Designing a minibinder against an OTU ubiquitin thioesterase from Papaver

Target sequence: MEGVDGIMVRRSVPSDHSCLFSAIGYVMDHDRNKATELRQVIVQKVASDPTKYTEAFLEVSNEEYCSWIQNSNTWGGAIELSILSEYYQKEIAAYHTDNVRCYVYGEDQKYTEMVLLIYDGRHYDALAISQAYGVSEEFDQTVFPVQEDKSIGRVHELALDLVNEEAR

Starting binder, 67 residues: QLTAKQKLRRAFKEFLRQFGPLFERNGDFDFDLDADDLNDSMSYDELLALFRKYRRALFGPEFFRAQ

The two are predicted to dock like this:
Amino acid sequence: MEGVDGIMVRRSVPSDHSCLFSAIGYVMDHDRNKATELRQVIVQKVASDPTKYTEAFLEVSNEEYCSWIQNSNTWGGAIELSILSEYYQKEIAAYHTDNVRCYVYGEDQKYTEMVLLIYDGRHYDALAISQAYGVSEEFDQTVFPVQEDKSIGRVHELALDLVNEEAR
Amino acid sequence: QLTAKQKLRRAFKEFLRQFGPLFERNGDFDFDLDADDLNDSMSYDELLALFRKYRRALFGPEFFRAQ
Repeated sequence: MEGVDGIMVRRSVPSDHSCLFSAIGYVMDHDRNKATELRQVIVQKVASDPTKYTEAFLEVSNEEYCSWIQNSNTWGGAIELSILSEYYQKEIAAYHTDNVRCYVYGEDQKYTEMVLLIYDGRHYDALAISQAYGVSEEFDQTVFPVQEDKSIGRVHELALDLVNEEAR
Repeated sequence: QLTAKQKLRRAFKEFLRQFGPLFERNGDFDFDLDADDLNDSMSYDELLALFRKYRRALFGPEFFRAQ
């Protein structure tokens, strides 16, 4: 039986318009302070591929989008998660508390690792496995192997349990 | 090179490959697409209107943007 020893924990990031990027920085790099860097990753990807990231795709011009996403007050969303999944070569699972659904970015790319976020309709935080309450965040497991059956096993169940508690 | 309609279809197919699973919900959209299901019978204006519909849903408040 594949086992995960520990508890699922929600690791808070600031509600400062950059929470998506802060949460990603934590789960990918153990660094909540990567928002400016990650916004630039988005800009580089979008600017470098104008045949994909057209006005039809973005609803605004490529240049206008790049200017917009660089602003520290601009909220990140699904486009940014999709790009960051490709950048890190990992699936990103967002567990939504309102409907208890998991939305996976990069699923069609057959990546072998996944990171987990929690989303309440307004805010992103990171999810991690910790050995116990009170154990330092430096020992968090934030990256999980994607198995041959495309699942992350018991980790998914632990994440859903946490999401169900938050939804109540 | 590619016509305007062909460019739009290409952009919409790529959008659906990336975000299609996010729209697989009961009754949210009348239209179940993947990248291979778009056809040439749709006009440019029909494609654009449909693409804008999905984009507006994606940029809606609850599932995609956060403070």

The site on this Papaver thioesterase spans helices, strands and loops. It includes a stretch from Asp49 to Glu59, another around Trp75 and Ala78, strand residues such as His96 and Tyr103, and the loops holding Cys19 and Arg122. All structures and outcomes here are computational predictions, not experimental measurements.

Each variant is compared with the baseline, the best design up to that point. Mutations are always in the binder. The first baseline is the starting design, which the calculation cannot place reliably on the target.

Variant 1. Changing glutamine 67 to proline, at the binder's C-terminus, leaves the ranking about level. Proline restricts the backbone and removes its amide hydrogen, but neither design has a dependable placement, so there are no contacts to compare. Gln67 stays.

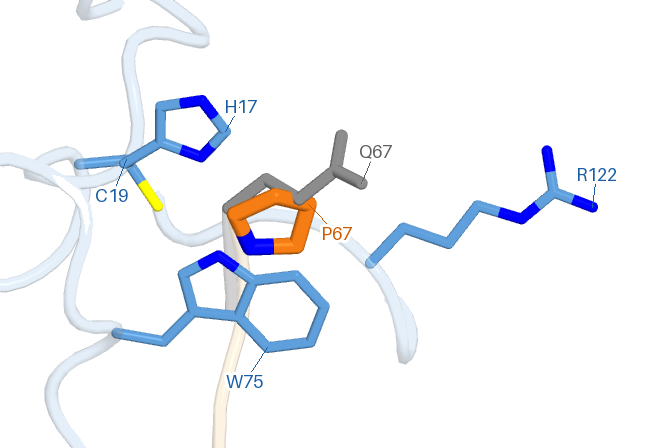
Glutamine 67 to proline near the target's His17, Cys19, Trp75 and Arg122, with the old side chain in gray, the new one in orange and target residues in blue. In every panel, a dashed line is a polar contact in that particular model; only those that persist from model to model count as bonds in the text.

Variant 2. The mutation of arginine 55 to methionine, in the third helix, underperforms in silico. It replaces a positive charge with a flexible, nonpolar side chain. The binding mode is uncertain both before and after, so contacts cannot explain the decline. Arg55 is retained.

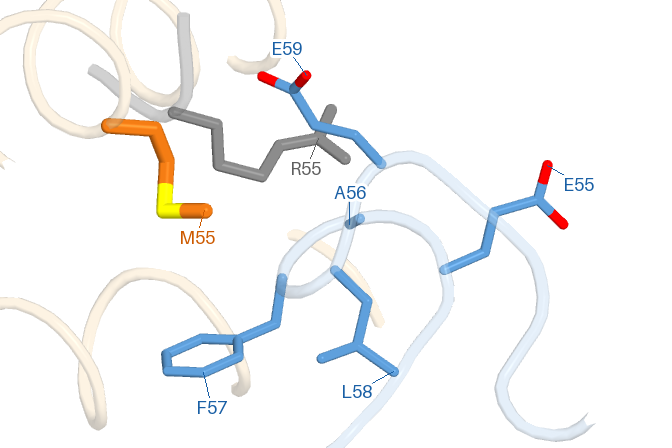
Arginine 55 to methionine, with the target's residues Glu55 through Glu59.

Variant 3. Proline 61 to aspartate, in the loop following the third helix, makes little difference to the prediction. Aspartate adds charge and backbone freedom, yet the binder still finds no well-defined position. The starting design remains the baseline.

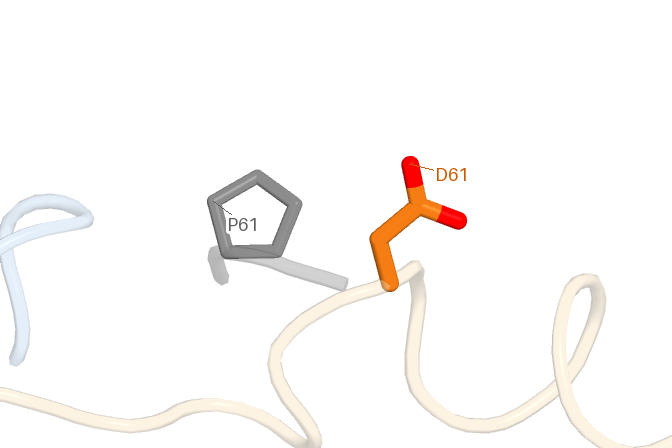
Proline 61 to aspartate, with the old binder overlaid on the new pose and no target residue near enough to draw.

Variant 4. With phenylalanine 15 to tryptophan, in the first helix, the predicted effect is positive. The binder now has a credible placement, in which Trp15 rests against the target's Phe57. The larger ring may help settle the helix on this aromatic surface, although the earlier design offers no reliable contacts for comparison. This variant becomes the baseline.

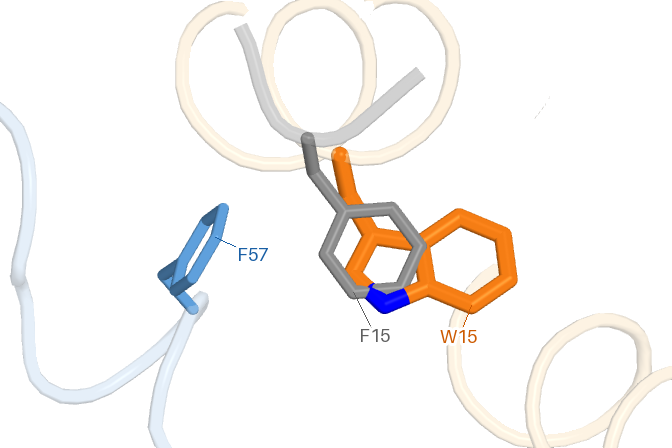
Phenylalanine 15 to tryptophan beside the target's Phe57.

Variant 5. Lysine 7 to isoleucine, also in the first helix, ranks about the same as the baseline. Lys7 has no consistent partner, whereas isoleucine touches the target's Thr54. Elsewhere, the binder's Phe19 loses the target's Phe57, and its Phe64 loses the target's Tyr119. The gain and losses may cancel, and the mutation is not kept.

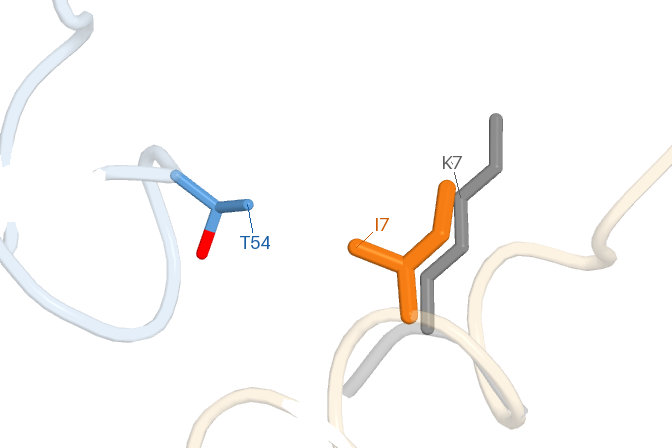
Lysine 7 to isoleucine beside the target's Thr54.

Variant 6. The calculation is roughly indifferent to alanine 66 to glutamate, in the C-terminal loop. Ala66 forms a backbone hydrogen bond with the target's Gly76 and nestles against Tyr119, Arg122, His123 and Tyr124. Glutamate holds no lasting contact, and the binder moves. Its Phe19, Phe23 and Phe64 lose the target's Phe57, Tyr103 and His96, respectively. These losses do not explain the level ranking. Ala66 stays.

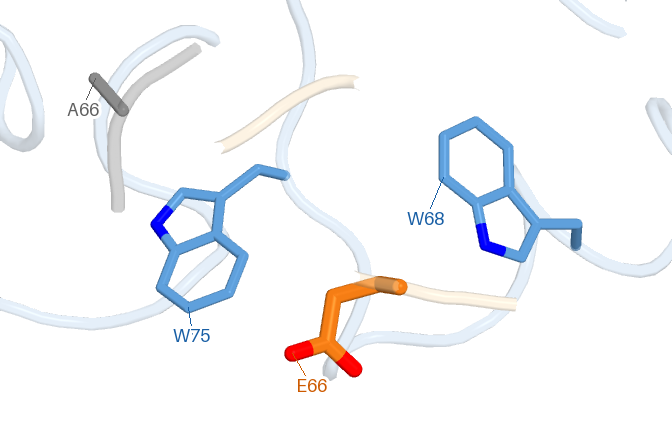
Alanine 66 to glutamate near the target's Trp68 and Trp75, with the old binder overlaid on the new pose.

Variant 7. Two loop mutations together, aspartate 28 to glutamate and alanine 66 to glycine, outperform the baseline in silico. Asp28 already forms a salt bridge with the target's Arg101. Glutamate, longer by one carbon, preserves it and also reaches the target's Tyr103, touching it and forming a hydrogen bond. Gly66 keeps the backbone bond to the target's Gly76 but gives up alanine's other contacts.

Nearby, the binder's Gln67 meets the target's Ser15 and loses a backbone bond to His17, while the binder's Phe64 leaves the target's Tyr119. Extra reach at 28 and extra flexibility at 66 are both plausible benefits, but neither is tested alone. Both mutations enter the baseline.

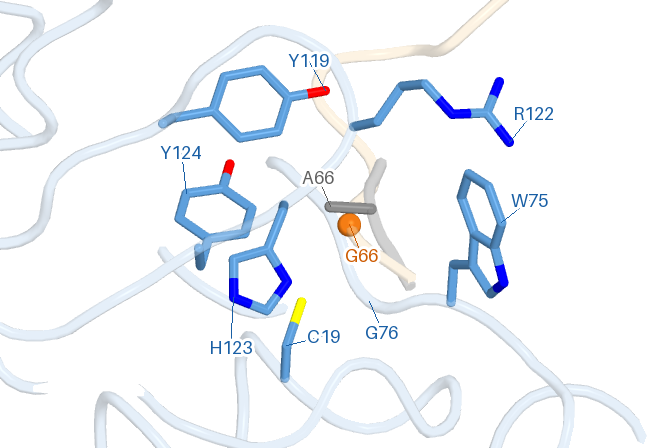
Alanine 66 to glycine, with the target's Cys19, Trp75, Gly76, Tyr119 and Arg122 through Tyr124.

Variant 8. Leucine 22 to isoleucine, in the first helix, ranks lower. Both side chains lie against the target's Tyr103, Val104 and Tyr105. The variant even adds contacts, from the binder's Phe19, Phe63 and Phe64 to the target's Ser82, Ala78 and Tyr119, respectively, so the contacts do not account for the result. Isoleucine branches closer to the backbone and may fit this spot less comfortably. Leu22 is retained.

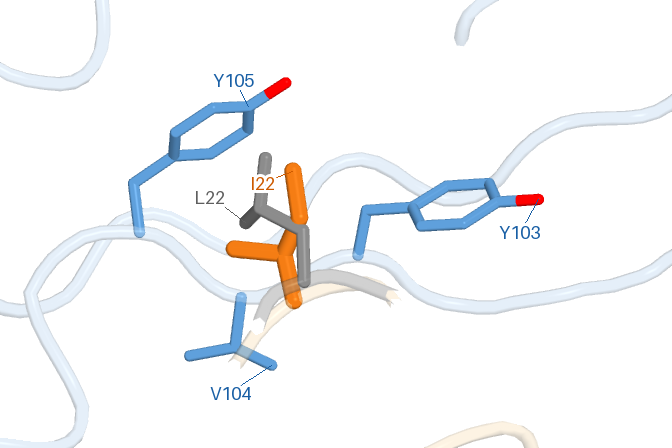
Leucine 22 to isoleucine against the target's Tyr103, Val104 and Tyr105.

Variant 9. Phenylalanine 64 to glutamate, in the C-terminal loop, is strongly disfavored by the calculation. Phe64 sits against the target's His96 and Tyr103, and its backbone forms a hydrogen bond with Tyr124. With glutamate, the binder can no longer be placed reliably. A charged group is probably a poor substitute for a ring among these aromatic neighbors. The baseline is unchanged.

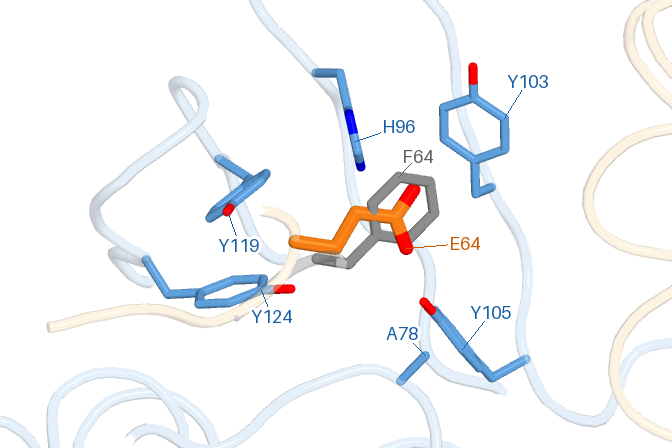
Phenylalanine 64 to glutamate among the target's Ala78, His96, Tyr103, Tyr105, Tyr119 and Tyr124.

Variant 10. Predicted binding is much weaker with leucine 22 to tryptophan. Leucine's contacts with the target's Tyr103, Val104 and Tyr105 give way to an uncertain binding mode. Since isoleucine also falls short, this first-helix position seems to depend on shape as well as hydrophobicity, and the indole ring is probably too bulky. Leu22 stays.

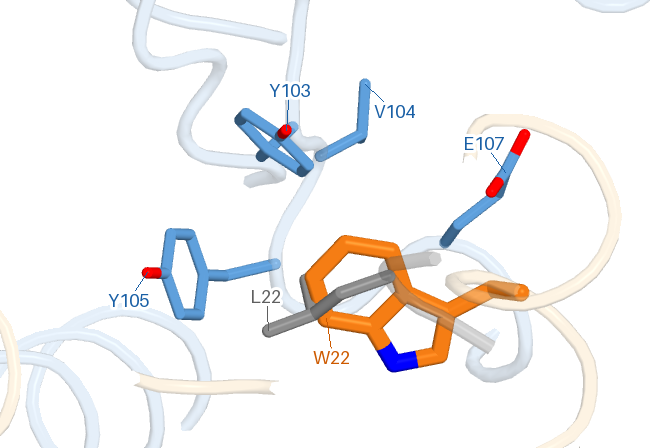
Leucine 22 to tryptophan, overlaid on the earlier design's pose, with the target's Tyr103, Val104, Tyr105 and Glu107.

Variant 11. Combining glutamate 14 to glutamine with phenylalanine 64 to leucine has a large negative predicted effect. In the first helix, Glu14 touches the target's Lys52 and Phe57 and forms a salt bridge with the lysine, which neutral glutamine cannot do. Leucine at 64 remains nonpolar but offers no flat ring to the target's His96 and Tyr103. The complex loses its defined arrangement, and either mutation or both could be responsible. Neither is kept.

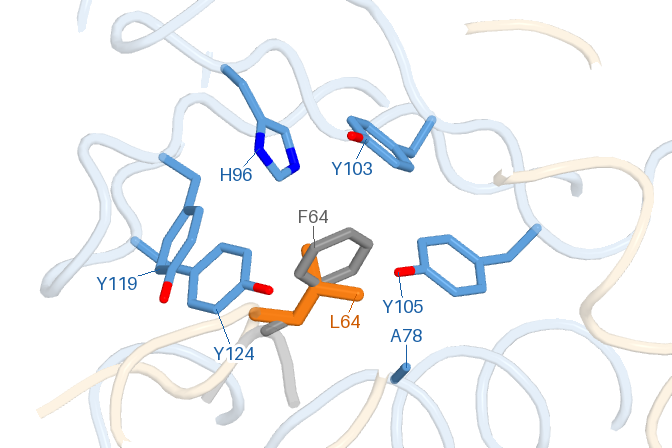
Phenylalanine 64 to leucine among the target's Ala78, His96, Tyr103, Tyr105, Tyr119 and Tyr124.

Variant 12. Arginine 25 to methionine, late in the first helix, underperforms in silico. Arg25 leans on the target's Val104 and forms a salt bridge with Glu107. Methionine touches both but cannot pair with the charge, which is the likeliest cause of the decline. The binder's Phe64 also regains the target's Tyr119, while its Gln18 loses the target's Ser82. Arg25 remains.

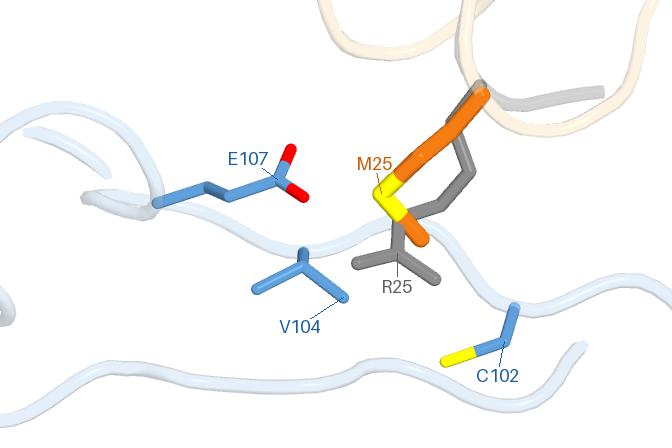
Arginine 25 to methionine beside the target's Cys102, Val104 and Glu107.

Variant 13. With glycine 66 to tyrosine, the design ranks far lower. Gly66 meets the target through a backbone hydrogen bond to Gly76, and the tyrosine variant has no trustworthy placement at all. Glutamate here earlier cost little in ranking but displaced the binder, so both results suggest limited room for a large side chain in this arrangement. Gly66 stays.

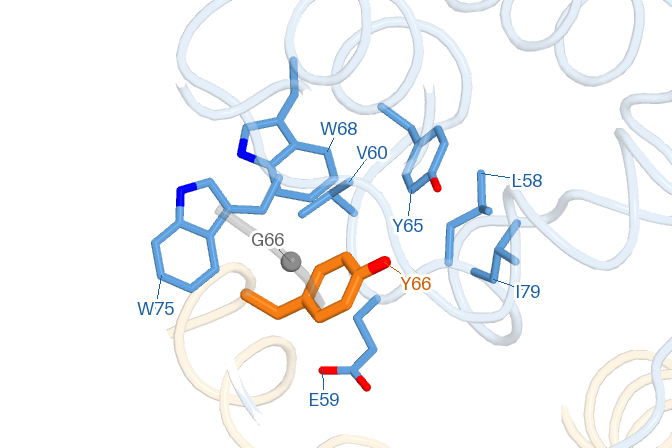
Glycine 66 to tyrosine, overlaid on the earlier design's pose, with target residues including Leu58, Tyr65, Trp68, Trp75 and Ile79.

Variant 14. Alanine 11 to serine, in the first helix, is favored by the calculation. Ala11 touches the target's Ala56 and Phe57. Serine instead lies against Lys52 and Thr54, forming hydrogen bonds with the lysine's backbone and with the threonine. The binder's Phe63 gains a backbone bond to the target's Ala78, while its Glu14 loses the target's Phe57. A small hydroxyl appears well suited to this polar loop, and Ser11 joins the baseline.

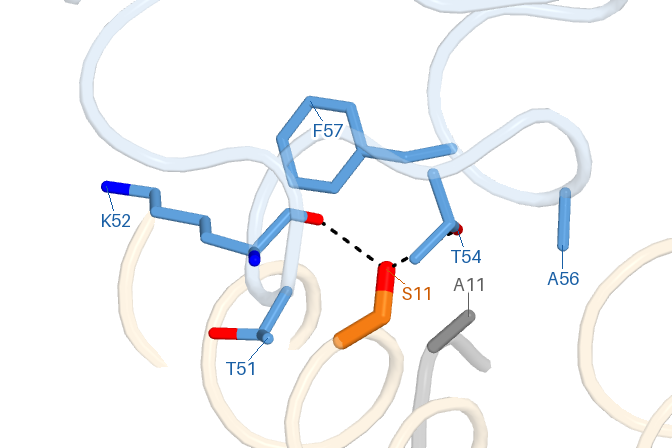
Alanine 11 to serine, with the target's Thr51, Lys52, Thr54, Ala56 and Phe57.

Variant 15. Leucine 22 to isoleucine, now on the baseline containing Ser11, again has a negative predicted effect. Both residues touch the target's Tyr103 and Tyr105, and the binder's Gln67 gains a hydrogen bond to the target's Arg122. The contacts leave the decline unexplained, but seeing it in two backgrounds supports a preference for leucine's shape. Leu22 is retained.

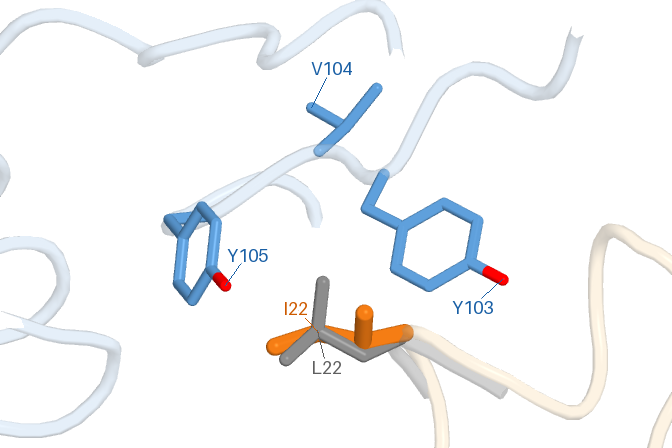
Leucine 22 to isoleucine, with the target's Tyr103, Val104 and Tyr105.

Variant 16. Predicted binding is essentially unchanged by leucine 8 to methionine, in the first helix. Leu8 only grazes the target's Ala56, and the longer methionine makes fuller contact. That small added surface apparently matters little, and the baseline keeps leucine.

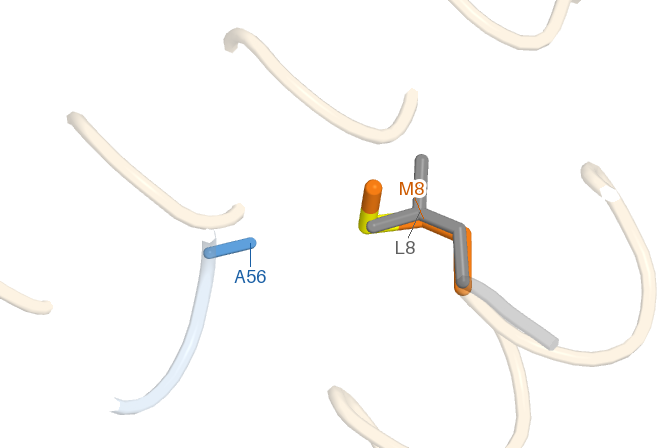
Leucine 8 to methionine beside the target's Ala56.

Variant 17. Serine 11 to glutamate underperforms by a wide margin in silico. Glutamate still forms a hydrogen bond with the target's Thr54, but loses serine's close fit against Thr54 and Lys52 and its bond to the lysine's backbone. The binder's Glu14 also loses its contact and salt bridge with that lysine. Given that alanine and serine both fit, glutamate is probably too long, and its charge may disturb the neighboring pair. Ser11 stays.

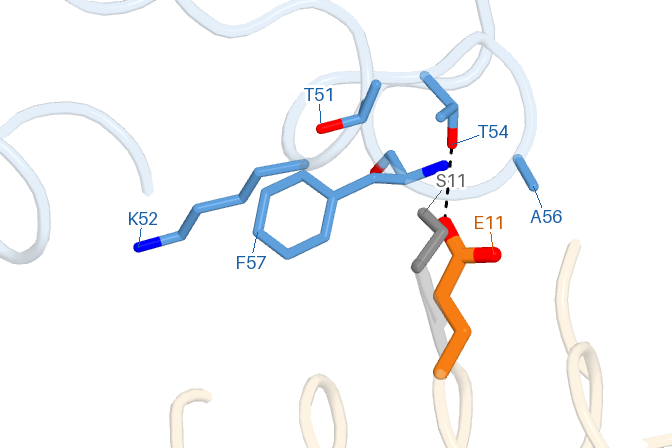
Serine 11 to glutamate, with the target's Thr51, Lys52, Thr54, Ala56 and Phe57.

Variant 18. Tryptophan 15 to phenylalanine, which restores the starting residue, ranks higher. Either ring rests on the target's Phe57, and the binder's Gln67 gains a hydrogen bond to the target's Arg122. That bond also appears in the lower-ranking variant 15, so it is not a sufficient explanation. The preferred ring size seems to depend on the rest of the binder, which has changed at positions 11, 28 and 66 since tryptophan was adopted. Phe15 is carried forward.

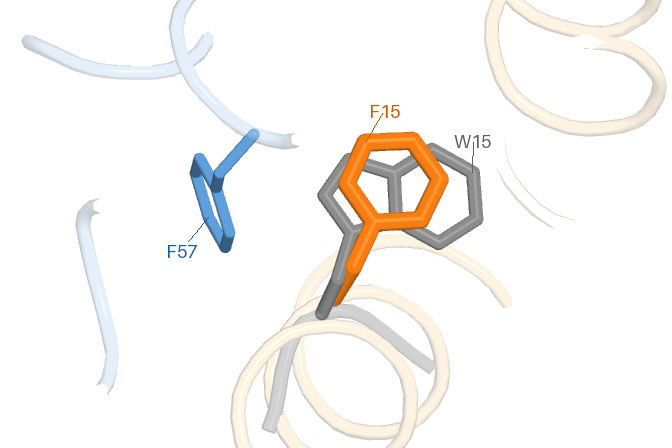
Tryptophan 15 to phenylalanine beside the target's Phe57.

Variant 18 is the best design overall. It differs from the start by alanine 11 to serine, aspartate 28 to glutamate and alanine 66 to glycine. It ranks far above the starting design, and its interface is predicted with confidence.

Final binder: QLTAKQKLRRSFKEFLRQFGPLFERNGEFDFDLDADDLNDSMSYDELLALFRKYRRALFGPEFFRGQ

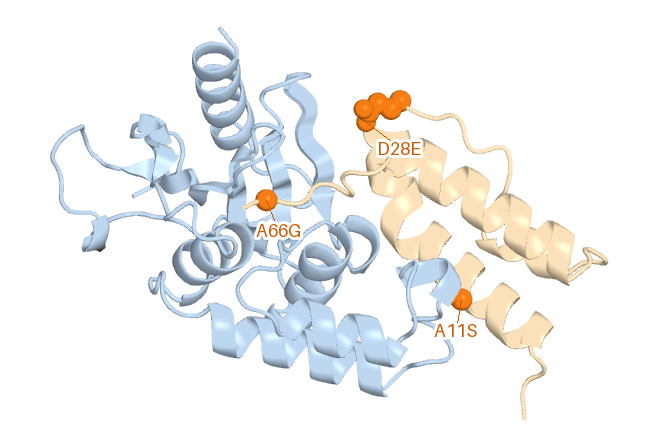
The whole final complex, with the target in pale blue, the binder in pale orange and the side chains that differ from the start as orange spheres.

Against this target, the predictions favor a helix with a nonpolar middle and polar contacts on either side. At one end, a small hydroxyl at binder position 11 suits the target's Lys52 and Thr54, while the binder's Arg10 and Glu14 pair with the target's Asp49 and Lys52. In the middle, an aromatic ring at 15 meets the target's Phe57, and leucine at 22 fits against its Tyr103, Val104 and Tyr105. The binder's Phe19 and Phe23 extend this surface, though neither is varied. At the other end, the calculation favors arginine at 25 opposite the target's Glu107, and the best design has glutamate at 28 opposite Arg101 and Tyr103.

The third helix and C-terminal loop supply the rest of the modelled interface. The binder's Arg55 pairs with the target's Glu59, which may explain why methionine ranks lower there. The predictions favor phenylalanine at 64, against the target's His96 and Tyr103, and a small residue at 66, whose backbone meets the target's Gly76. Between them, the binder's untested Arg65 pairs with the target's Glu80.

The calculation disfavors glutamate at 11 or 64, isoleucine or tryptophan at 22, tyrosine at 66, and methionine in place of arginine at 25 or 55. Added nonpolar contact at 7 or 8 brings no clear predicted gain. Overall, the predictions favor side chains matched in size and charge to their partners, with earlier choices checked again as the rest of the binder changes.